The target is a protein from the Pezizomycotina fungi that contains the DNA-binding domain of a methylated-DNA-[protein]-cysteine S-methyltransferase.

Target sequence: MPRTDEAEWWFNAVYEAVREIPPGCVTSYGHIALLLGYPKRPRQVGVCLKHLPAEEGEDFFHSGNVPWQRVVNSKGMVSHRGPGSAERQAEALRAEGVEVQSDSMGEFYVDVARYGWFPDRLPSEVLEEDAEEEEEV

The binder is a nanobody, which starts as: ELQLVESGGGLVQAGGSLTVSCAASGFIYRRSYNHWSRQAPGKERELVATIFFSGLTKYADTVKGRFTISRDNAKNTLYLQMNSLKPEDTAMYYCARTDVGEDGKTYWGQGTQVTVSG

Predicted complex (target, then binder):
């Protein structure tokens, strides 16, 4: 079976991280990459979201359970991941109460100062650190 | 170095139940995926069950509804509860851990044999 340029573990890690973005918030491709420990891989985050399967398939992670709409570029611009994707992303964000502006060229923008979510650590990592972890030698 | 040790395998009658365990020791990254795979004689190793960092679980169609993967993070132990066992479940069962922090490096245990008779 042909493989993508990205390993399956990377796709899973990206989708899991994206699932931790709170509703009504956005973050950047670069910040997701940073949170995963690979700050030089923002394009590889974008690849994962571009290839996110539709909900109708048999895929474990899909557009119905990964909040793909909550990822924009560092300037708040909605990306074009395929035909009509930017408009669908703007609609999904507006449904969450995120204000999305458009310009005369049809580009969509979110005010990252207002809606941005840029934690130092994934919430799941903070909870994991509260539990003791034994190291055996 | 991270080490994984499976236990709990054995002989069980068809229709029976068995739990296998995997204890992790050594250096352990917190963000990892844990899974069980199995290999029957003369066949390729197949993925049986995965538990993701968030606690989401995924199963092969051949075991869905019969097997349950779980973990105890405080004990660094992974479990596979196997119910309604069939002879075709006979295999060497391996636990594995894929560490996101190690560029997806996967560590494997030595395996524990599960044999289903009848």
């Amino acid at each position: 079976m042909p493989r993508t340029d990205e390993a399956e573990w990377w796709f899973n890690a990206v989708y899991e991280a994206v699932r931790e973005i709170p509703p009504g918030c956005v973050t950047s491709y670069g910040h997701i990459a940073l949170l995963l420990g690979y700050p030089k891989r923002p394009r590889q985050v974008g690849v994962c979201l571009k290839h996110l399967p539709a909900e109708e398939g048999e895929d474990f992670f899909h557009s119905g359970n990964v909040p793909w709409q909550r990822v924009v570029n560092s300037k708040g611009m909605v990306s074009h991941r395929g035909p009509g994707s930017a408009e669908r992303q703007a609609e999904a964000l507006r449904a969450e109460g995120v204000e999305v502006q458009s310009d005369s060229m049809g580009e969509f923008y979110v005010d990252v100062a207002r809606y941005g979510w840029f934690p130092d650590r994934l919430p799941s990592e903070v909870l994991e650190e509260d539990a003791e972890e034994e190291e055996e030698v | 170095e991270l080490q994984l040790v499976e236990s709990g395998g054995g002989l069980v009658q068809a229709g029976g139940s068995l739990t296998v365990s995997c204890a992790a020791s050594g250096f352990i990254y917190r963000r990892s995926y844990n899974h069980w795979s199995r290999q029957a004689p003369g066949k390729e190793r197949e993925l049986v069950a995965t538990i993701f960092f968030s606690g989401l679980t995924k199963y092969a169609d051949t075991v869905k509804g019969r097997f349950t993967i779980s973990r105890d993070n405080a004990k660094n132990t992974l479990y596979l509860q196997m119910n309604s066992l069939k002879p075709e479940d006979t295999a060497m069962y391996y636990c594995a851990r894929t560490d996101v922090g190690e560029d997806g490096k996967t560590y494997w245990g030595q395996g524990t044999q599960v044999t289903v008779s009848g």

Numbering is sequential along each chain. The target's site is largely helical and acidic, with Glu16, Glu20, Glu125 and Glu128 alongside aromatic Trp9, while loops contribute Tyr38, Arg41, Phe60 and Phe61. Every structure here is modelled and every binding effect computed, not measured. Each round makes one substitution in the parent, the best design so far.

Does the variant with serine in place of Asp103, in CDR3, gain or lose affinity?

Result: It is predicted to lose a great deal. The aspartate forms a salt bridge with the target's Arg41, and its backbone hydrogen-bonds to the target's Tyr38. The variant cannot be placed reliably, but losing the negative charge is a plausible cause.

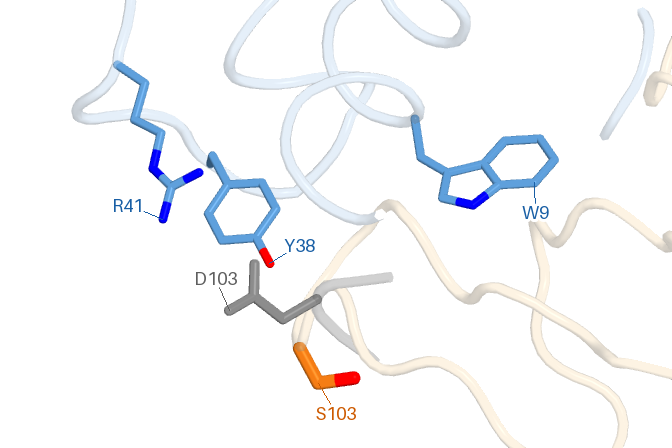
Serine (orange, new) in place of Asp103 (gray, old), with target Trp9, Tyr38 and Arg41 in blue. Here and below, any dashes link polar atoms that lie close in one sampled model; the text counts only contacts that most of the models share.

What happens to binding when CDR2 carries valine in place of Leu56?

Result: Binding is expected to deteriorate. Leucine rests against the target's Phe60 and Phe61. The variant's position is uncertain, though valine, equally greasy but shorter, may struggle to reach those rings.

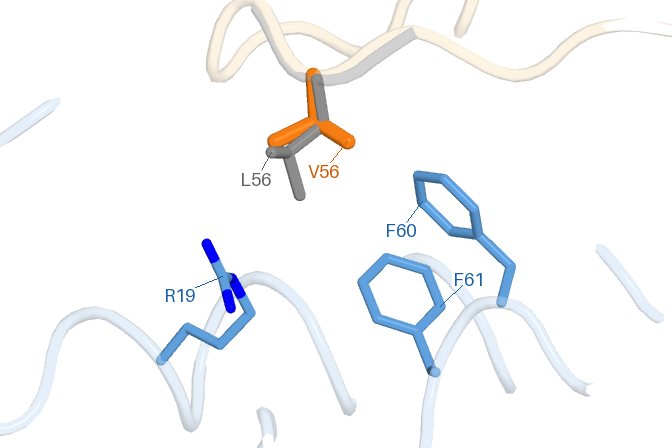
Valine in place of Leu56, overlaid on the parent's pose, with target Arg19, Phe60 and Phe61.

Is histidine in place of Arg31, in CDR1, expected to increase affinity?

Result: No; a large decrease is expected. Arginine pairs with the target's Glu125, lies against its Leu36 and hydrogen-bonds to its Leu35 backbone. Histidine is shorter and mostly neutral, so it may forfeit these contacts without compensation; no dependable model shows what it does.

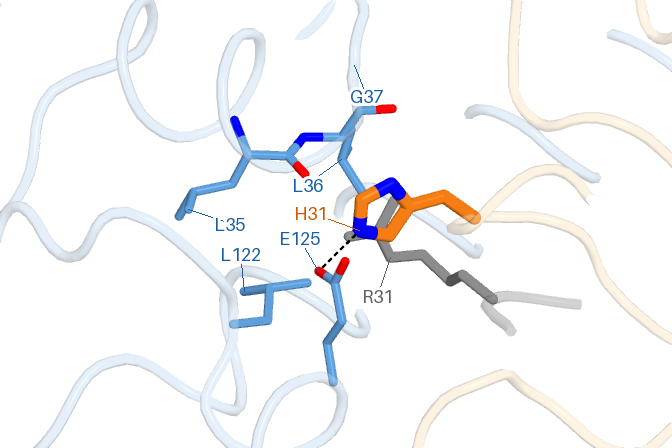
Histidine in place of Arg31, with target Leu35, Leu36 and Glu125.

How does isoleucine in place of Asp103 affect complex formation?

Result: Complex formation is predicted to be strongly disfavoured, and no trustworthy arrangement emerges. Polar serine and hydrophobic isoleucine both fare badly, which suggests that the charge facing the target's Arg41 matters.

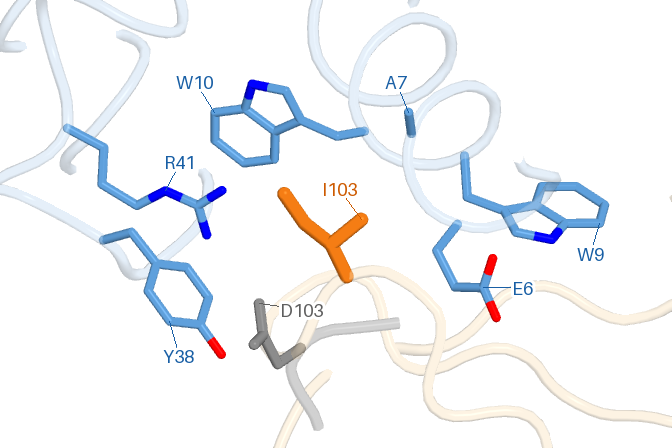
Isoleucine in place of Asp103, with target Trp9, Tyr38 and Arg41.

What consequence does tryptophan in place of Arg31 have for binding?

Result: Predicted binding becomes much weaker. Tryptophan cannot keep the salt bridge to the target's Glu125, and its rigid rings may fit poorly beside the target's Leu36, although the geometry is unresolved.

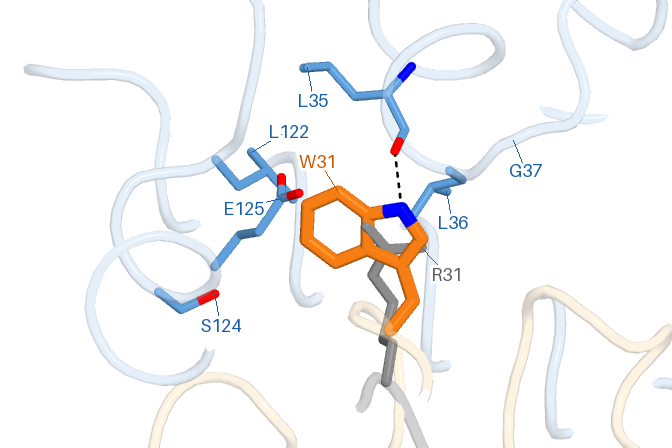
Tryptophan in place of Arg31, with target Leu36, Leu122 and Glu125.

What follows from glutamate in place of Tyr33, in CDR1?

Result: Improvement, by prediction, and this variant becomes the parent. Tyrosine lies against the target's Trp9, Asn12 and Ala13 and hydrogen-bonds to the backbone of that alanine. Glutamate trades all this for a hydrogen bond to the target's Asn12, whose amide is a suitable donor. Elsewhere, binder Ser54 settles against target Glu16, while binder Val100 leaves target Ala13. These contacts do not clearly explain the gain.

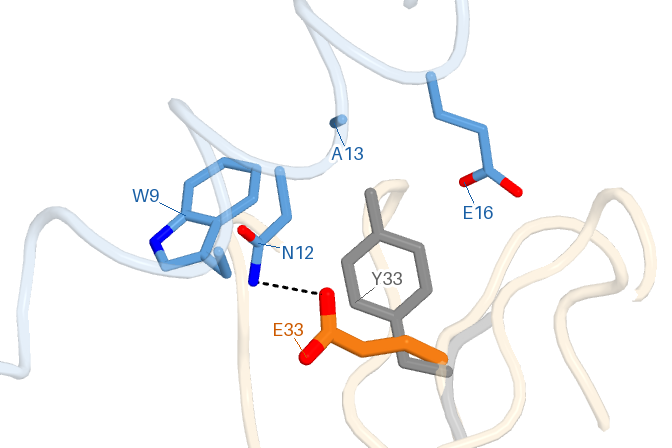
Glutamate in place of Tyr33, with target Trp9, Asn12 and Ala13.

With asparagine in place of Arg31, does the binder gain or lose affinity?

Result: It loses heavily in predicted affinity. In this parent, arginine forms salt bridges with the target's Glu20 and Glu125 and a hydrogen bond with its Ser124. Short, neutral asparagine only grazes the target's Leu35 and Glu125. Binder Glu33 also ends up near target Glu16, where like charges may repel.

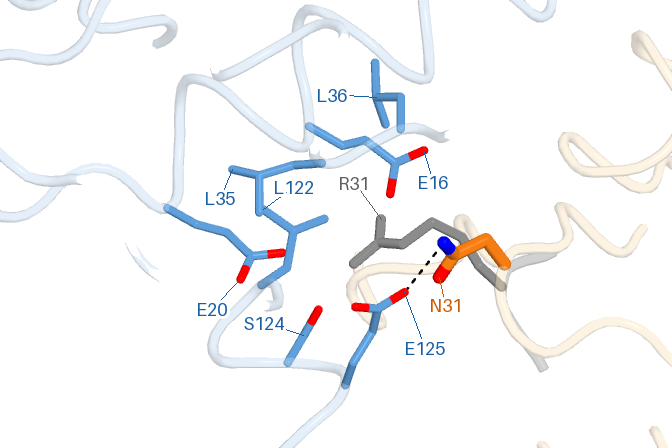
Asparagine in place of Arg31, with target Glu20, Ser124 and Glu125.

What happens when CDR3 carries tyrosine in place of Gly104?

Result: Binding is predicted to deteriorate sharply. Glycine just brushes the target's Trp9, and the variant has no reliable placement, so contacts leave the loss unexplained. The loop may need glycine's flexibility or lack room for a ring.

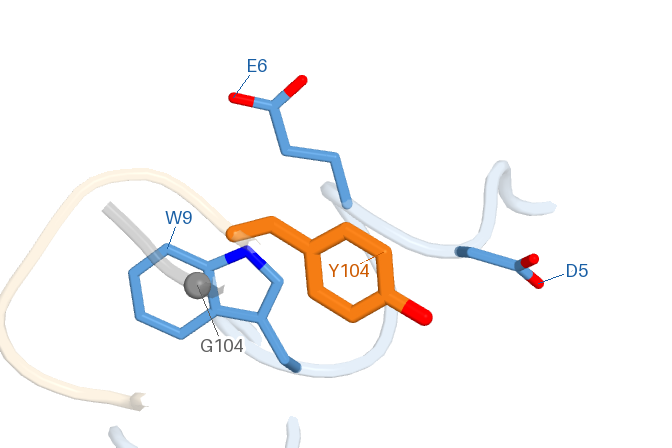
Tyrosine in place of Gly104, with target Asp5, Glu6 and Trp9.

Should we expect arginine in place of Phe52, in CDR2, to raise affinity?

Result: No; a steep fall is expected. Phenylalanine nestles among the target's Asn12, Glu16, Phe60 and Phe61. The variant's structure is uncertain, but any attraction to the glutamate apparently cannot repay the loss of aromatic packing.

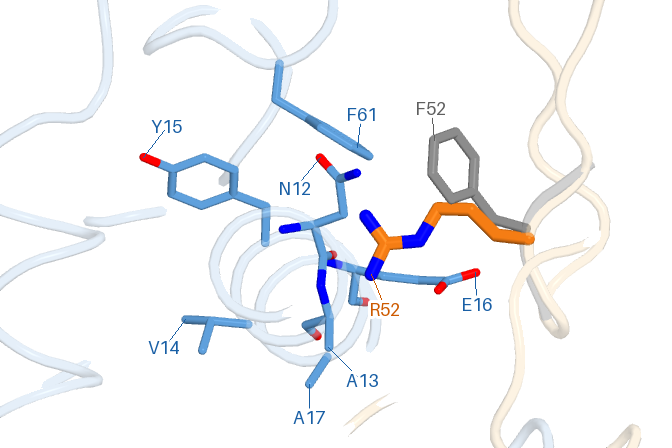
Arginine in place of Phe52, overlaid on the parent's pose, with target Asn12, Glu16 and Phe61.

What would you predict for complex formation with tryptophan in place of Glu33?

Result: It is predicted to be favoured, and the substitution is carried forward. Tryptophan gives up the hydrogen bond to the target's Asn12 and spreads across its Trp9, Asn12 and Ala13, plausibly burying more of this helix. Binder Val100 regains target Ala13 and binder Tyr29 meets target Glu128, while the binder's Asn73 and Thr98 lose some packing.

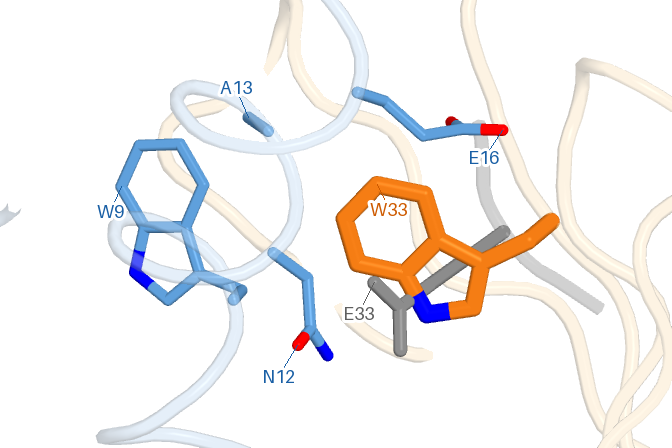
Tryptophan in place of Glu33, with target Trp9, Asn12 and Ala13.

What does leucine in place of Phe53, in CDR2, do to binding?

Result: Computed binding becomes far weaker. The phenylalanine ring lies against the target's Ser124 and Glu125. Leucine yields no convincing complex, suggesting that a broad, flat face matters here beyond hydrophobicity alone.

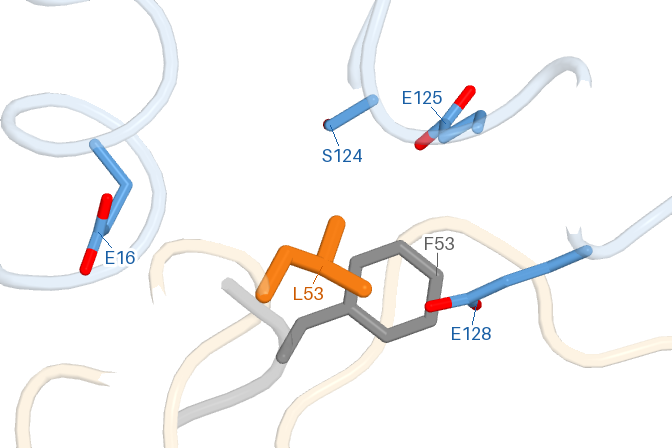
Leucine in place of Phe53, with target Ser124, Glu125 and Glu128.

With Trp33 now in the binder, which word describes the effect of asparagine in place of Arg31?

Result: Decline, and the predicted drop is large. Arginine here reaches the target's Glu16, Glu20 and Glu125, as well as its Leu122 and Ser124. Asparagine offers only a hydrogen bond to target Glu125. The binder shifts, its Phe53 leaving the target's Ser124 and Glu125, and the contacts gained elsewhere seem insufficient.

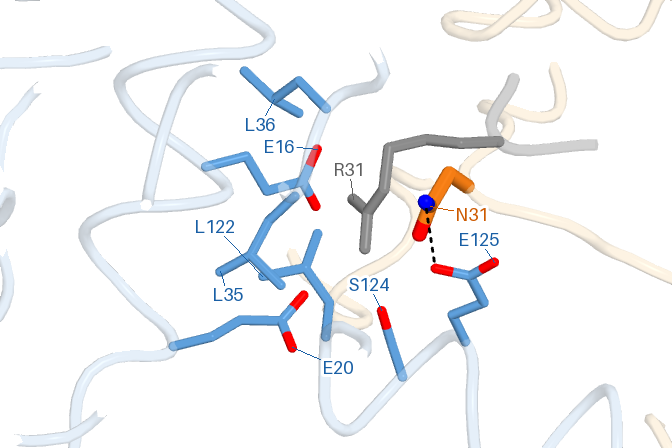
Asparagine in place of Arg31, with target Glu16, Glu20 and Glu125.

Is affinity gained or lost with leucine in place of Thr57, in CDR2?

Result: A gain is predicted, making this the new parent. Both side chains merely skim the target's Phe60, so direct contact does not explain it. The benefit may be indirect, since new hydrogen bonds join binder Trp33 to target Glu16 and the backbone of binder Asp103 to target Trp9.

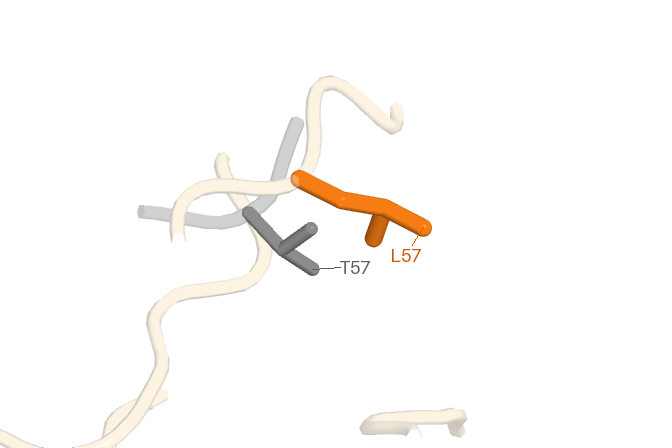
Leucine in place of Thr57, with no target residue near enough to draw.

What happens to binding when this parent carries leucine in place of Arg31?

Result: Binding is predicted to stay about level, and the parent keeps arginine. The salt bridges to the target's Glu16, Glu20 and Glu125 vanish, but leucine fits against its Leu36, Leu122 and Glu125. The binder shifts, moving its Phe53 onto the target's Ala13, Glu16 and Leu36. Hydrophobic packing seems to compensate, so charge is not indispensable here, at least in this parent.

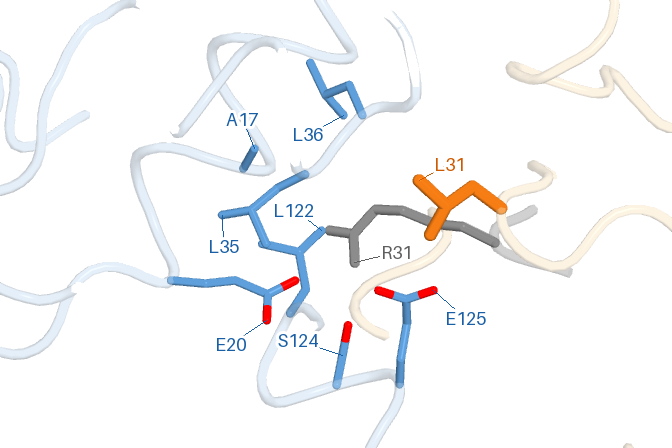
Leucine in place of Arg31, with target Leu36, Leu122 and Glu125.

Is an increase in affinity expected from tyrosine in place of Ser54, in CDR2?

Result: No; a large decrease is expected. Serine hydrogen-bonds to the target's Glu16 through both backbone and side chain. Tyrosine holds its hydroxyl much farther out and may crowd this close contact, though the variant cannot be positioned with confidence.

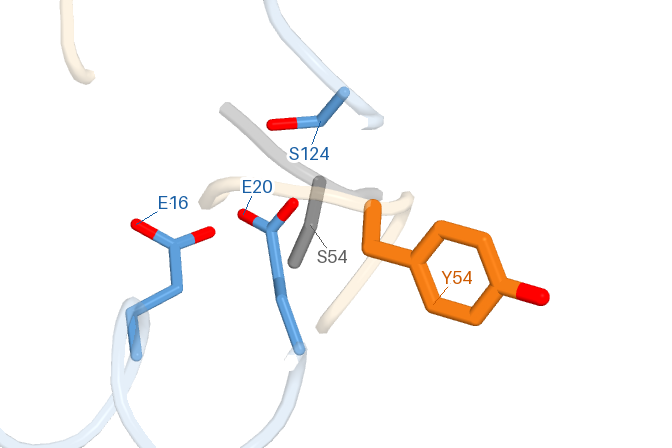
Tyrosine in place of Ser54, overlaid on the parent's pose, with target Glu16, Glu20 and Ser124.

How does complex formation respond to serine in place of Leu56?

Result: It is predicted to be strongly disfavoured. Leucine touches the target's Arg19, Phe60 and Phe61; serine keeps only Phe60 of these and adds a hydrogen bond to target Glu16. The binder shifts, and its Arg31 loses the salt bridges to the target's Glu16 and Glu20. Taken with valine, this suggests a need for both length and hydrophobicity.

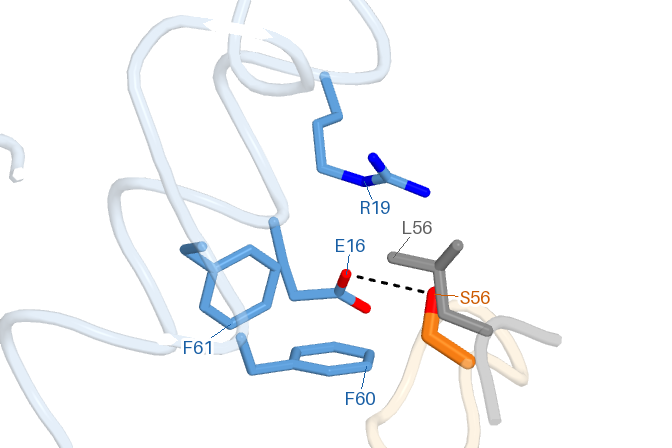
Serine in place of Leu56, with target Glu16, Arg19, Phe60 and Phe61.

The best design of the series has tryptophan in place of Tyr33 and leucine in place of Thr57. Its interface is confidently modelled, and it is predicted to bind far better than the start.

Final sequence: ELQLVESGGGLVQAGGSLTVSCAASGFIYRRSWNHWSRQAPGKERELVATIFFSGLLKYADTVKGRFTISRDNAKNTLYLQMNSLKPEDTAMYYCARTDVGEDGKTYWGQGTQVTVSG

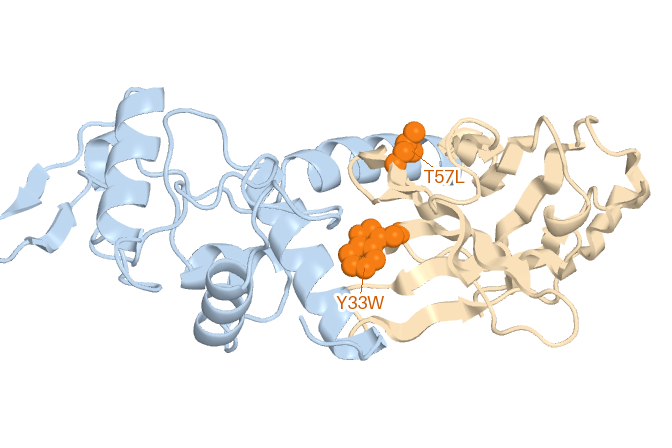
The final complex, with the target pale blue, the binder pale orange and side chains that differ from the start as orange spheres.

What, then, does this target want? In the binder's CDR1, the predictions favour tryptophan at 33 to cover the target's Trp9, Asn12 and Ala13, and arginine at 31 to meet its Glu16, Glu20 and Glu125, with leucine at 31 a comparable alternative. In CDR2 they favour aromatic rings at 52 and 53, a small hydrogen-bonding serine at 54 facing target Glu16, leucine at 56 against the target's paired phenylalanines, and leucine at 57, perhaps as indirect support. In CDR3 they favour aspartate at 103, opposite target Arg41, followed by glycine.

The predictions argue against bulky rings at binder positions 54 and 104, shorter side chains at 56, and histidine, tryptophan or asparagine at 31. They also disfavour giving up the rings at 52 and 53 or the negative charge at 103.